A tryptophan, lying in a helical stretch between a methionine and a proline-phenylalanine pair, was the most distinctive residue of the site studied on this Pseudomonadaceae tail assembly chaperone. Nothing here was measured: every structure and every effect on binding was a prediction.

The target sequence: MARRKRGVIKASEPAAVEGADDLQVLHPNLAADLNGRQVMVREYGFVEGLQLQAELQPFLNGLYELAQAGTTPSLDEILVLIGRHTDIVMGAMAISADVTVDELKGLKSQIEGRTLLMKWWTANGPFFWRCVHDRILGERELAKRRGGQISTPSSSAPATETSNPSGE

The starting binder, 64 residues long: MEDKKYSKLIFKASKEFFKQMLKEEFEEFKKKNPSNDEAKEKFIKELAELLNYFIRRMKRLLKI

Modelled complex:
């Protein structure tokens, strides 16, 4: 086996290659240190995201409540929310970083823990906010249009594609 | 219309939260490196790049 990995040059030449970084900007893999080894924090895949929306509901509900308050949530509020849902958040972080929950729970370095959390949020926070955003808009649109009622009577025909003038 | 309004509210909230997180990380870094201006400049540049990456990601996902 040839040693093709060259650890001799620590030049970090990735900084000099701009074209290759375009793919990482679209789908980032963020390196972080965890107990002496490097882990790669990634975005969830599409199916993983759907599963996590179900499993992370208590956390997403908390984000939803913060978004509804009409003010920018503070860092303390987000960290408290994460702390209230540590088990499910650690599970989500473990998936993103390809590590075990036990490794995360055993982490004693506040710096490593905060860095990993920050990188996990960088990669996946936009997805979580998108979930909250879609929920808010969907609920408000339904409440405005229907007044919270079903309209099955005379319109039981399946061809109601244009029947709801909707409005805003 | 309404989608864009709530997209912009979510975007602003998300950006301000992340900026607050990064600001606190920078303040801790400054406390540990009080006399090393080059290290502080390098660190804030790295935080700015994370913020810019986060912003581009949010804009893409919310279609702003």
């Amino acid at each position: 086996m040839a040693r093709r990995k060259r650890g001799v040059i620590k030049a970090s030449e990735p900084a000099a290659v701009e074209g290759a970084d375009d793919l990482q900007v679209l789908h980032p893999n963020l390196a972080a240190d965890l107990n002496g080894r490097q882990v790669m924090v990634r975005e969830y895949g599409f199916v993983e995201g759907l599963q996590l929306q179900a499993e992370l509901q208590p956390f997403l509900n908390g984000l939803y409540e913060l978004a509804q308050a009409g003010t920018t949530p503070s860092l303390d509020e987000i960290l408290v929310l994460i702390g209230r849902h540590t088990d499910i958040v650690m599970g989500a972080m473990a998936i993103s970083a390809d590590v075990t929950v036990d490794e995360l729970k055993g982490l004693k370095s506040q710096i490593e823990g905060r860095t990993l959390l920050m990188k996990w949020w960088t990669a996946n926070g936009p997805f979580f906010w998108r979930c909250v955003h879609d929920r808010i808009l969907g609920e408000r649109e339904l409440a405005k249009r229907r007044g919270g009622q079903i309209s099955t009577p005379s319109s039981s025909a399946p061809a109601t594609e244009t029947s709801n003038p909707s409005g805003e | 219309m309404e989608d864009k309004k709530y997209s912009k509210l979510i975007f602003k909230a998300s950006k301000e939260f992340f900026k607050q997180m990064l600001k606190e990380e920078f303040e801790e870094f400054k406390k540990k490196n009080p006399s090393n201006d080059e290290a502080k400049e390098k660190f804030i540049k790295e935080l700015a790049e994370l913020l810019n990456y986060f912003i581009r990601r949010m804009k893409r996902l919310l279609k702003i």

Each candidate was made from the best design so far, the incumbent, and compared with it.

The first candidate combined Ser7Ala and Lys15Arg in the binder's first helix, and the modelled interaction got much stronger. The starting design had no reliable placement on the target, but now Ala7 rested against target His133, while Arg15 found no lasting partner. Alanine favors helices and offers a small nonpolar surface, which may have helped, although the two changes were not tested separately. Both were carried forward.

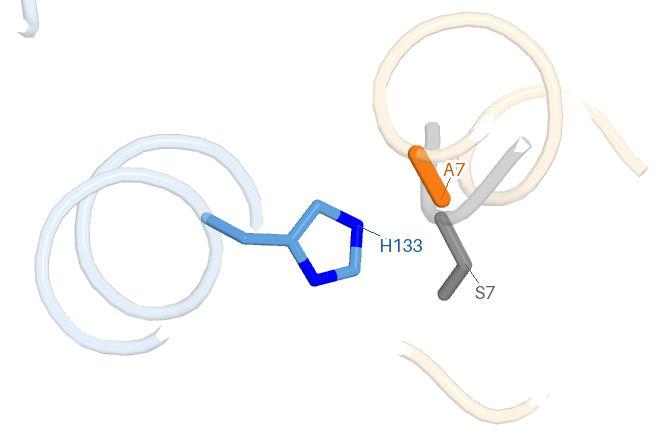
Ser7Ala beside target His133, with the old side chain in gray, the new one in orange and the target's residues in blue. Throughout, dashed lines are the polar contacts of just the one model drawn; only those that persist from model to model count as bonds in the text.

Glu28Pro, further along the same helix, was predicted to impair binding severely. The glutamate had only grazed target Arg114, yet with proline the binder could no longer be placed with confidence. Proline lacks the backbone NH that a helix needs for hydrogen bonding, so a disturbed helix seemed a likelier cause than the loss of so faint a contact.

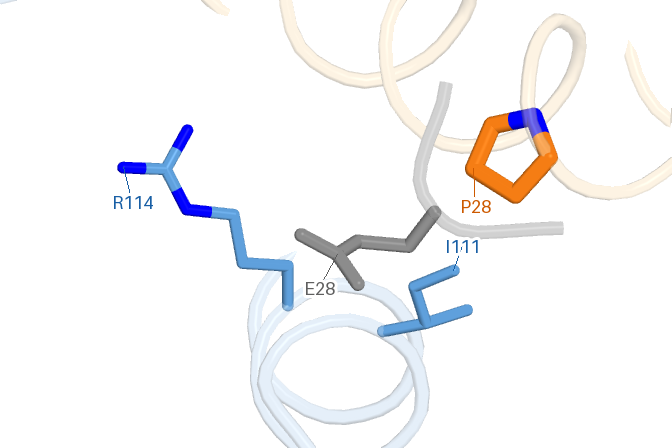
Glu28Pro with target Ile111 and Arg114.

With Tyr53Phe, in the second helix, predicted binding was much weaker. The tyrosine had lain against target Leu26, Pro28 and Thr122 and formed a hydrogen bond with Glu43. Phenylalanine kept the ring without the hydroxyl, and no dependable binding mode emerged. The bond to target Glu43 may have helped to anchor this particular incumbent.

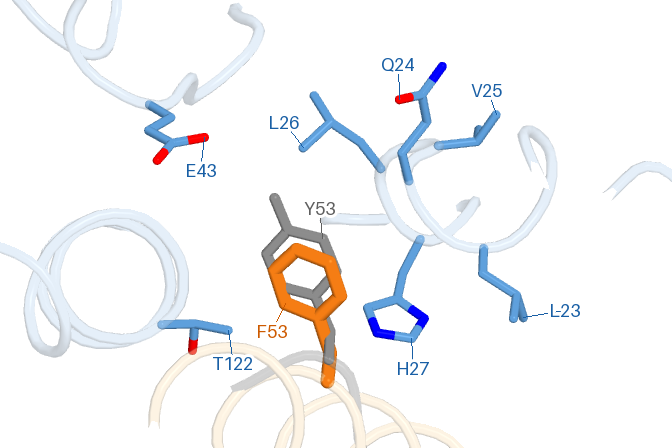
Tyr53Phe with target residues including Leu26, His27, Glu43 and Thr122.

The pairing of Met21Ile and Glu28Tyr was computed to be strongly unfavorable. Met21 had leaned on target Met118 and Glu28 had brushed Arg114, whereas the candidate had no well-defined position. Isoleucine branches close to the backbone and may fit poorly where flexible methionine lies comfortably, but the tyrosine could also have been responsible.

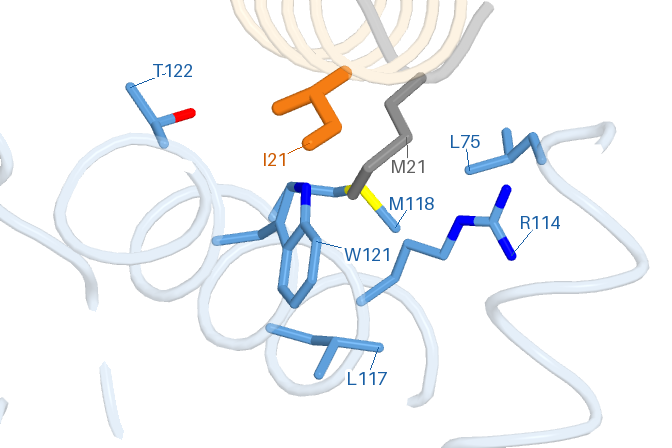
Met21Ile with target residues including Leu75, Leu117, Met118 and Trp121.

Phe18Gln made the modelled interaction weaker. The first-helix phenylalanine had covered target Trp121, the site's distinctive tryptophan, along with Thr122. Glutamine offered a hydrogen bond to that threonine instead. Binder Phe54 also came away from the tryptophan, and binder Glu25 lost its salt bridge with target Arg114. A polar bond was apparently a poor exchange for burying a broad aromatic surface.

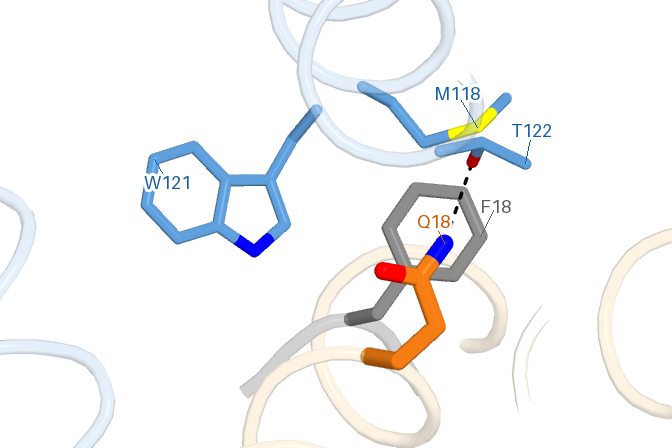
Phe18Gln with target Met118, Trp121 and Thr122.

Ala13Gln was predicted to improve binding greatly. In the first helix, alanine had touched Thr72 and Pro73 of a target loop. The longer glutamine lay along target Thr71 and made hydrogen bonds to the backbone of Ala67 and Thr71, while binder Phe17 gained contact with target Ser74. An amide suits exposed backbone groups, and these bonds probably outweighed the loss of the salt bridge between binder Glu25 and target Arg114. This candidate became the incumbent.

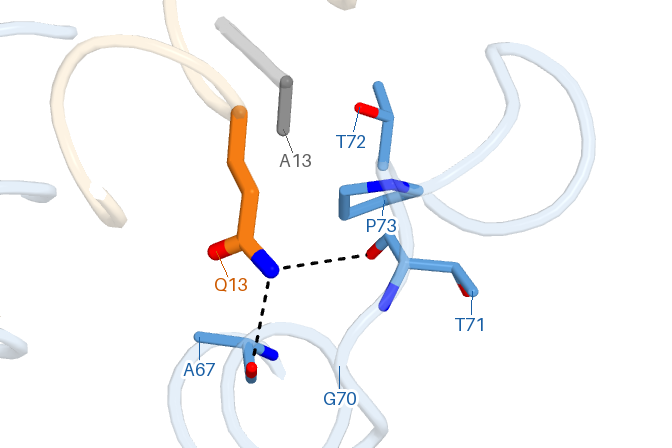
Ala13Gln with target Ala67, Gly70, Thr71, Thr72 and Pro73.

Reversing a charge in the second helix with Arg60Glu left predicted binding essentially unchanged. Neither side chain engaged the target consistently, which probably explained the tolerance. Other contacts shifted to little net effect: binder Leu50 traded target Pro28 for Leu30, Gln13 lost its bond to target Ala67, and Arg57 no longer rested on target Glu43. The incumbent stayed.

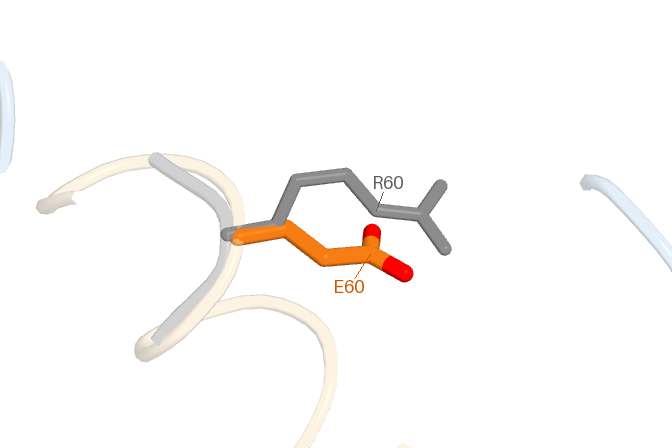
Arg60Glu, with no target residue near enough to be drawn.

When Phe17Tyr and Leu62Pro were introduced together, the modelled interaction got far weaker, and no trustworthy complex was found. Phe17 had nestled among target Ser74, Leu75, Ile78 and Trp121, and Leu62, at the end of the second helix, had met target His133. A hydroxyl could be costly in that largely greasy pocket, and proline could distort the helix end. Either or both might have done the damage.

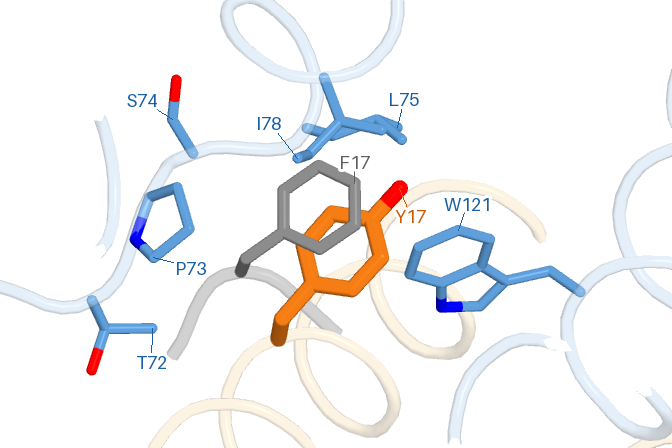
Phe17Tyr with target residues including Ser74, Leu75, Ile78 and Trp121.

Lys45Glu with Tyr53His, both in the second helix, was computed to be highly unfavorable. Position 45 had no regular target contact before or after. Tyr53 had rested on target His27 and Pro28 and bonded to Glu43, but the shorter histidine only just reached that glutamate, and binder Leu50 slipped off target Pro28. The contacts pointed to the smaller, more polar ring, though an effect of the charge reversal could not be excluded.

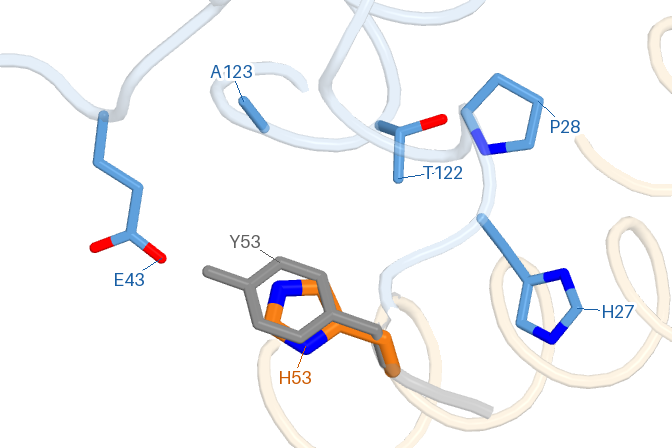
Tyr53His with target His27, Pro28, Glu43, Thr122 and Ala123.

The second-helix changes Leu50His and Leu61Val were computed to be roughly neutral. Leu50 had sat among target Pro28, Met118, Lys119 and Thr122. Histidine gave up the lysine but reached Asn29 and formed a hydrogen bond to its backbone. Valine retained the contacts of Leu61 with target Pro126 and Arg130. Gains and losses may have cancelled, and neither change was kept.

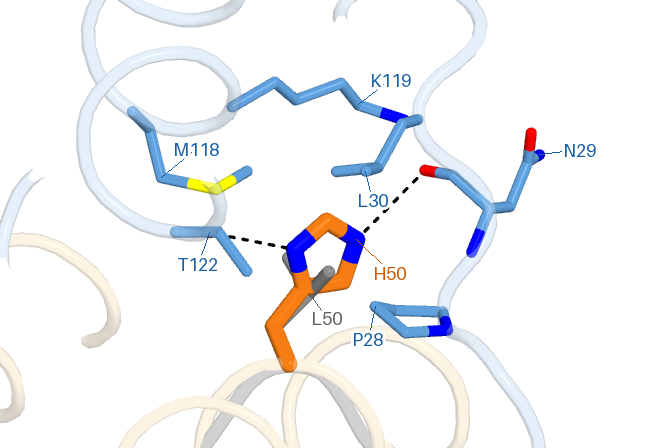
Leu50His, with the old binder laid onto the new pose, among target Pro28, Asn29, Leu30, Met118, Lys119 and Thr122.

Predicted binding was stronger with Lys23Gln and Leu50Tyr. Position 23, in the first helix, stayed clear of the target with either residue. Tyr50 preserved the leucine's contacts with target Pro28, Met118, Lys119 and Thr122, extended to Leu30, and bonded to the backbone of Asn29. Histidine had made that bond too, so the advantage plausibly came from combining it with fuller packing, although the tyrosine was not tested alone. Both changes passed into the new incumbent.

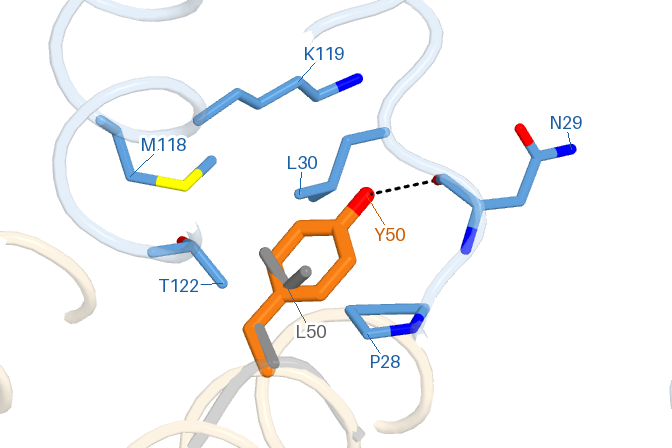
Leu50Tyr with target Pro28, Asn29, Leu30, Met118, Lys119 and Thr122.

Gln20Val was predicted to impair binding. From the first helix, the glutamine had lain against target Ser74 and made hydrogen bonds to the backbone of Pro73 and Leu75. Valine, short and unable to make such bonds with its side chain, merely skimmed Leu75. This target loop appeared to need a polar group with enough reach to meet its backbone.

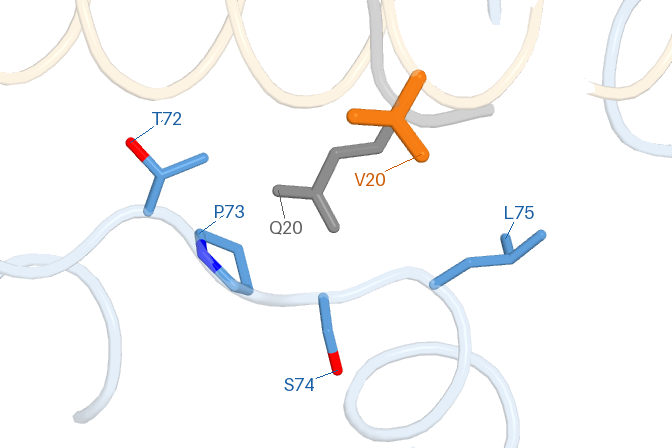
Gln20Val with target Thr72, Pro73, Ser74 and Leu75.

Combining Ile10Val with Tyr53Phe made no appreciable difference to the modelled interaction. In the first helix, valine kept the isoleucine's contacts with target Trp129 and His133 but fell short of Ile136. Phe53 lost the tyrosine's hydrogen bonds to target His27 and Glu43, yet stayed against His27 and Pro28 and picked up Thr122. Binder Arg57 loosened its hold on target Glu43 and Ala123.

Tyr53Phe alone had been very damaging earlier, so the hydroxyl's value seemed to depend on the rest of the binder. Perhaps Gln13 and Tyr50 now supplied enough anchoring. The incumbent was retained.

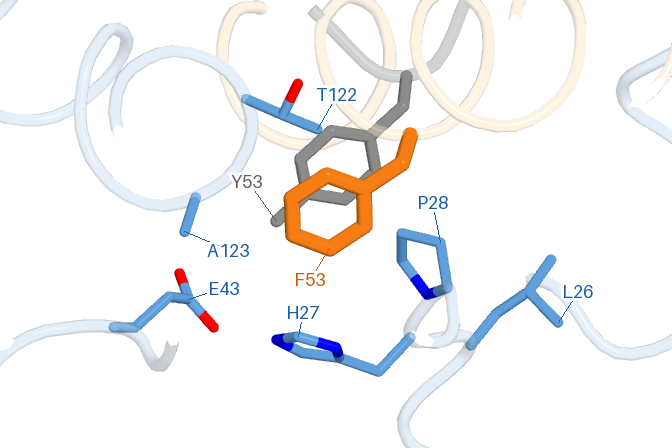
Tyr53Phe with target residues including His27, Pro28, Glu43 and Thr122.

For Ile10Val together with Leu47Phe, predicted binding was far weaker, and the binder's position became uncertain. Ile10 had met target Trp129, His133 and Ile136, while Leu47, in the second helix, had scarcely touched target Met118. Since Val10 had just been tolerated in another pairing, suspicion fell on the phenylalanine. Its bulk might have crowded the interface or the binder's own helices, but the contacts did not settle the cause.

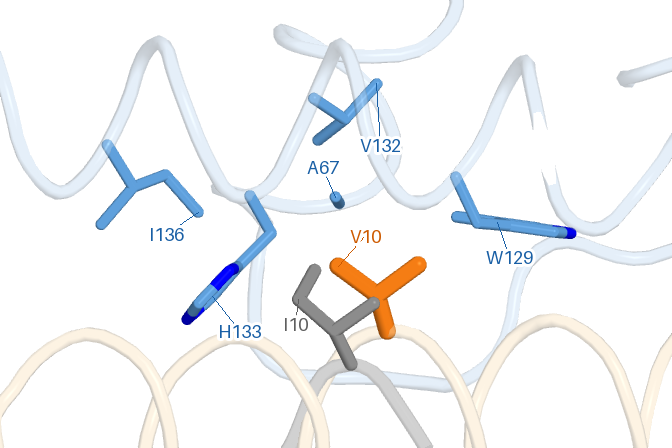
Ile10Val, with the variant laid onto the earlier design's pose, near target residues including Trp129, His133 and Ile136.

Tyr6Leu, near the start of the first helix, was predicted to leave binding about where it was. Tyrosine had lain against target Ile136 and Arg140, whereas leucine met His133, Ile136 and Leu137. Meanwhile binder Ala7 and Ile10 lost target His133 and Ile136 respectively, and binder Asp3 came close to the like-charged target Glu141. The leucine seemed mostly to take over surface that its neighbors had covered, and it was not adopted.

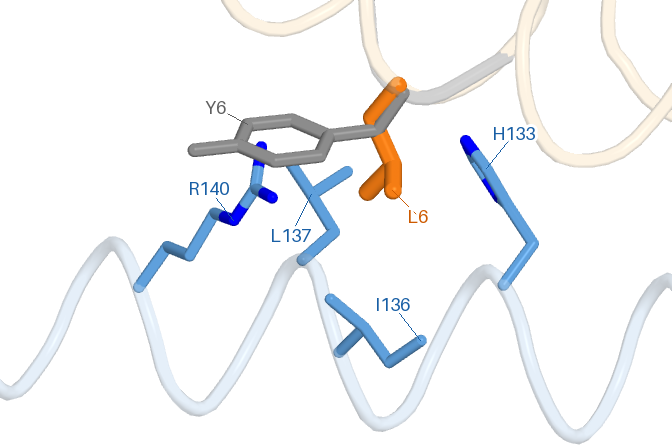
Tyr6Leu with target His133, Ile136, Leu137 and Arg140.

The first-helix pair Gln20Glu and Glu25Asp was predicted to impair binding markedly. Glu20 still touched target Ser74 and bonded to the backbone of Leu75, but the glutamine's bond to Pro73 was gone, as expected of a carboxylate that cannot donate to a carbonyl. The shorter Asp25 abandoned the glutamate's hydrogen bond to target Thr115 and its contact with Met118, forming a salt bridge with Arg114 instead. Binder Ile10 and Tyr53 also drew back from target Ile136 and His27 respectively. The new salt bridge evidently did not compensate, though the blame could not be divided between the changes.

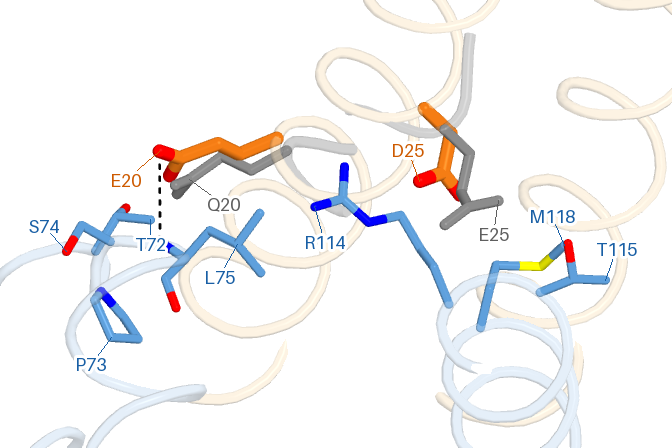
Gln20Glu and Glu25Asp with target residues including Pro73, Ser74, Leu75, Arg114, Thr115 and Met118.

The best design overall therefore carried Ser7Ala, Ala13Gln, Lys15Arg, Lys23Gln and Leu50Tyr. Its interface was modelled with confidence, and its predicted binding was far stronger than that of the starting design.

Its sequence: MEDKKYAKLIFKQSREFFKQMLQEEFEEFKKKNPSNDEAKEKFIKELAEYLNYFIRRMKRLLKI

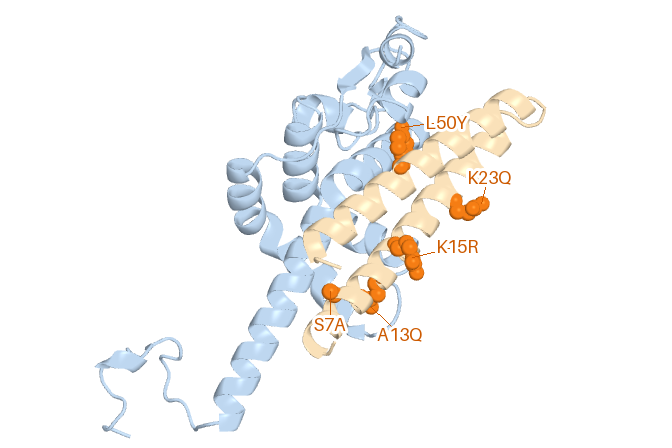
The whole final complex, with the target in pale blue, the binder in pale orange and the side chains that differ from the start as orange spheres.

For this target, the predictions favored a nonpolar center with hydrogen bonds around its edge. Binder Phe17, Phe18 and Met21 enclosed target Trp121, with direct evidence for preferring the aromatic ring to glutamine at position 18. Ala7, Ile10, Met58, Leu61 and Leu62 extended the nonpolar cover across target Pro126, Trp129 and His133. At the edge, glutamines at binder positions 13 and 20 suited the target backbone from Ala67 to Leu75, and Glu25 reached target Thr115. Binder position 50 did best with a large, hydrogen-bonding aromatic spanning target Pro28 and Met118, and tyrosine was the safest choice at 53, beside target His27 and Glu43.

The predictions argued against proline within a binder helix and against a short nonpolar residue at position 20. They also suggested caution, from paired changes only, over a hydroxyl at 17, branching at 21, histidine at 53, extra bulk at 47 and the acidic pair Glu20 and Asp25. Binder positions 6 and 60 were more forgiving. Overall, the favored side chains added a polar bond at the rim while keeping the nonpolar center covered.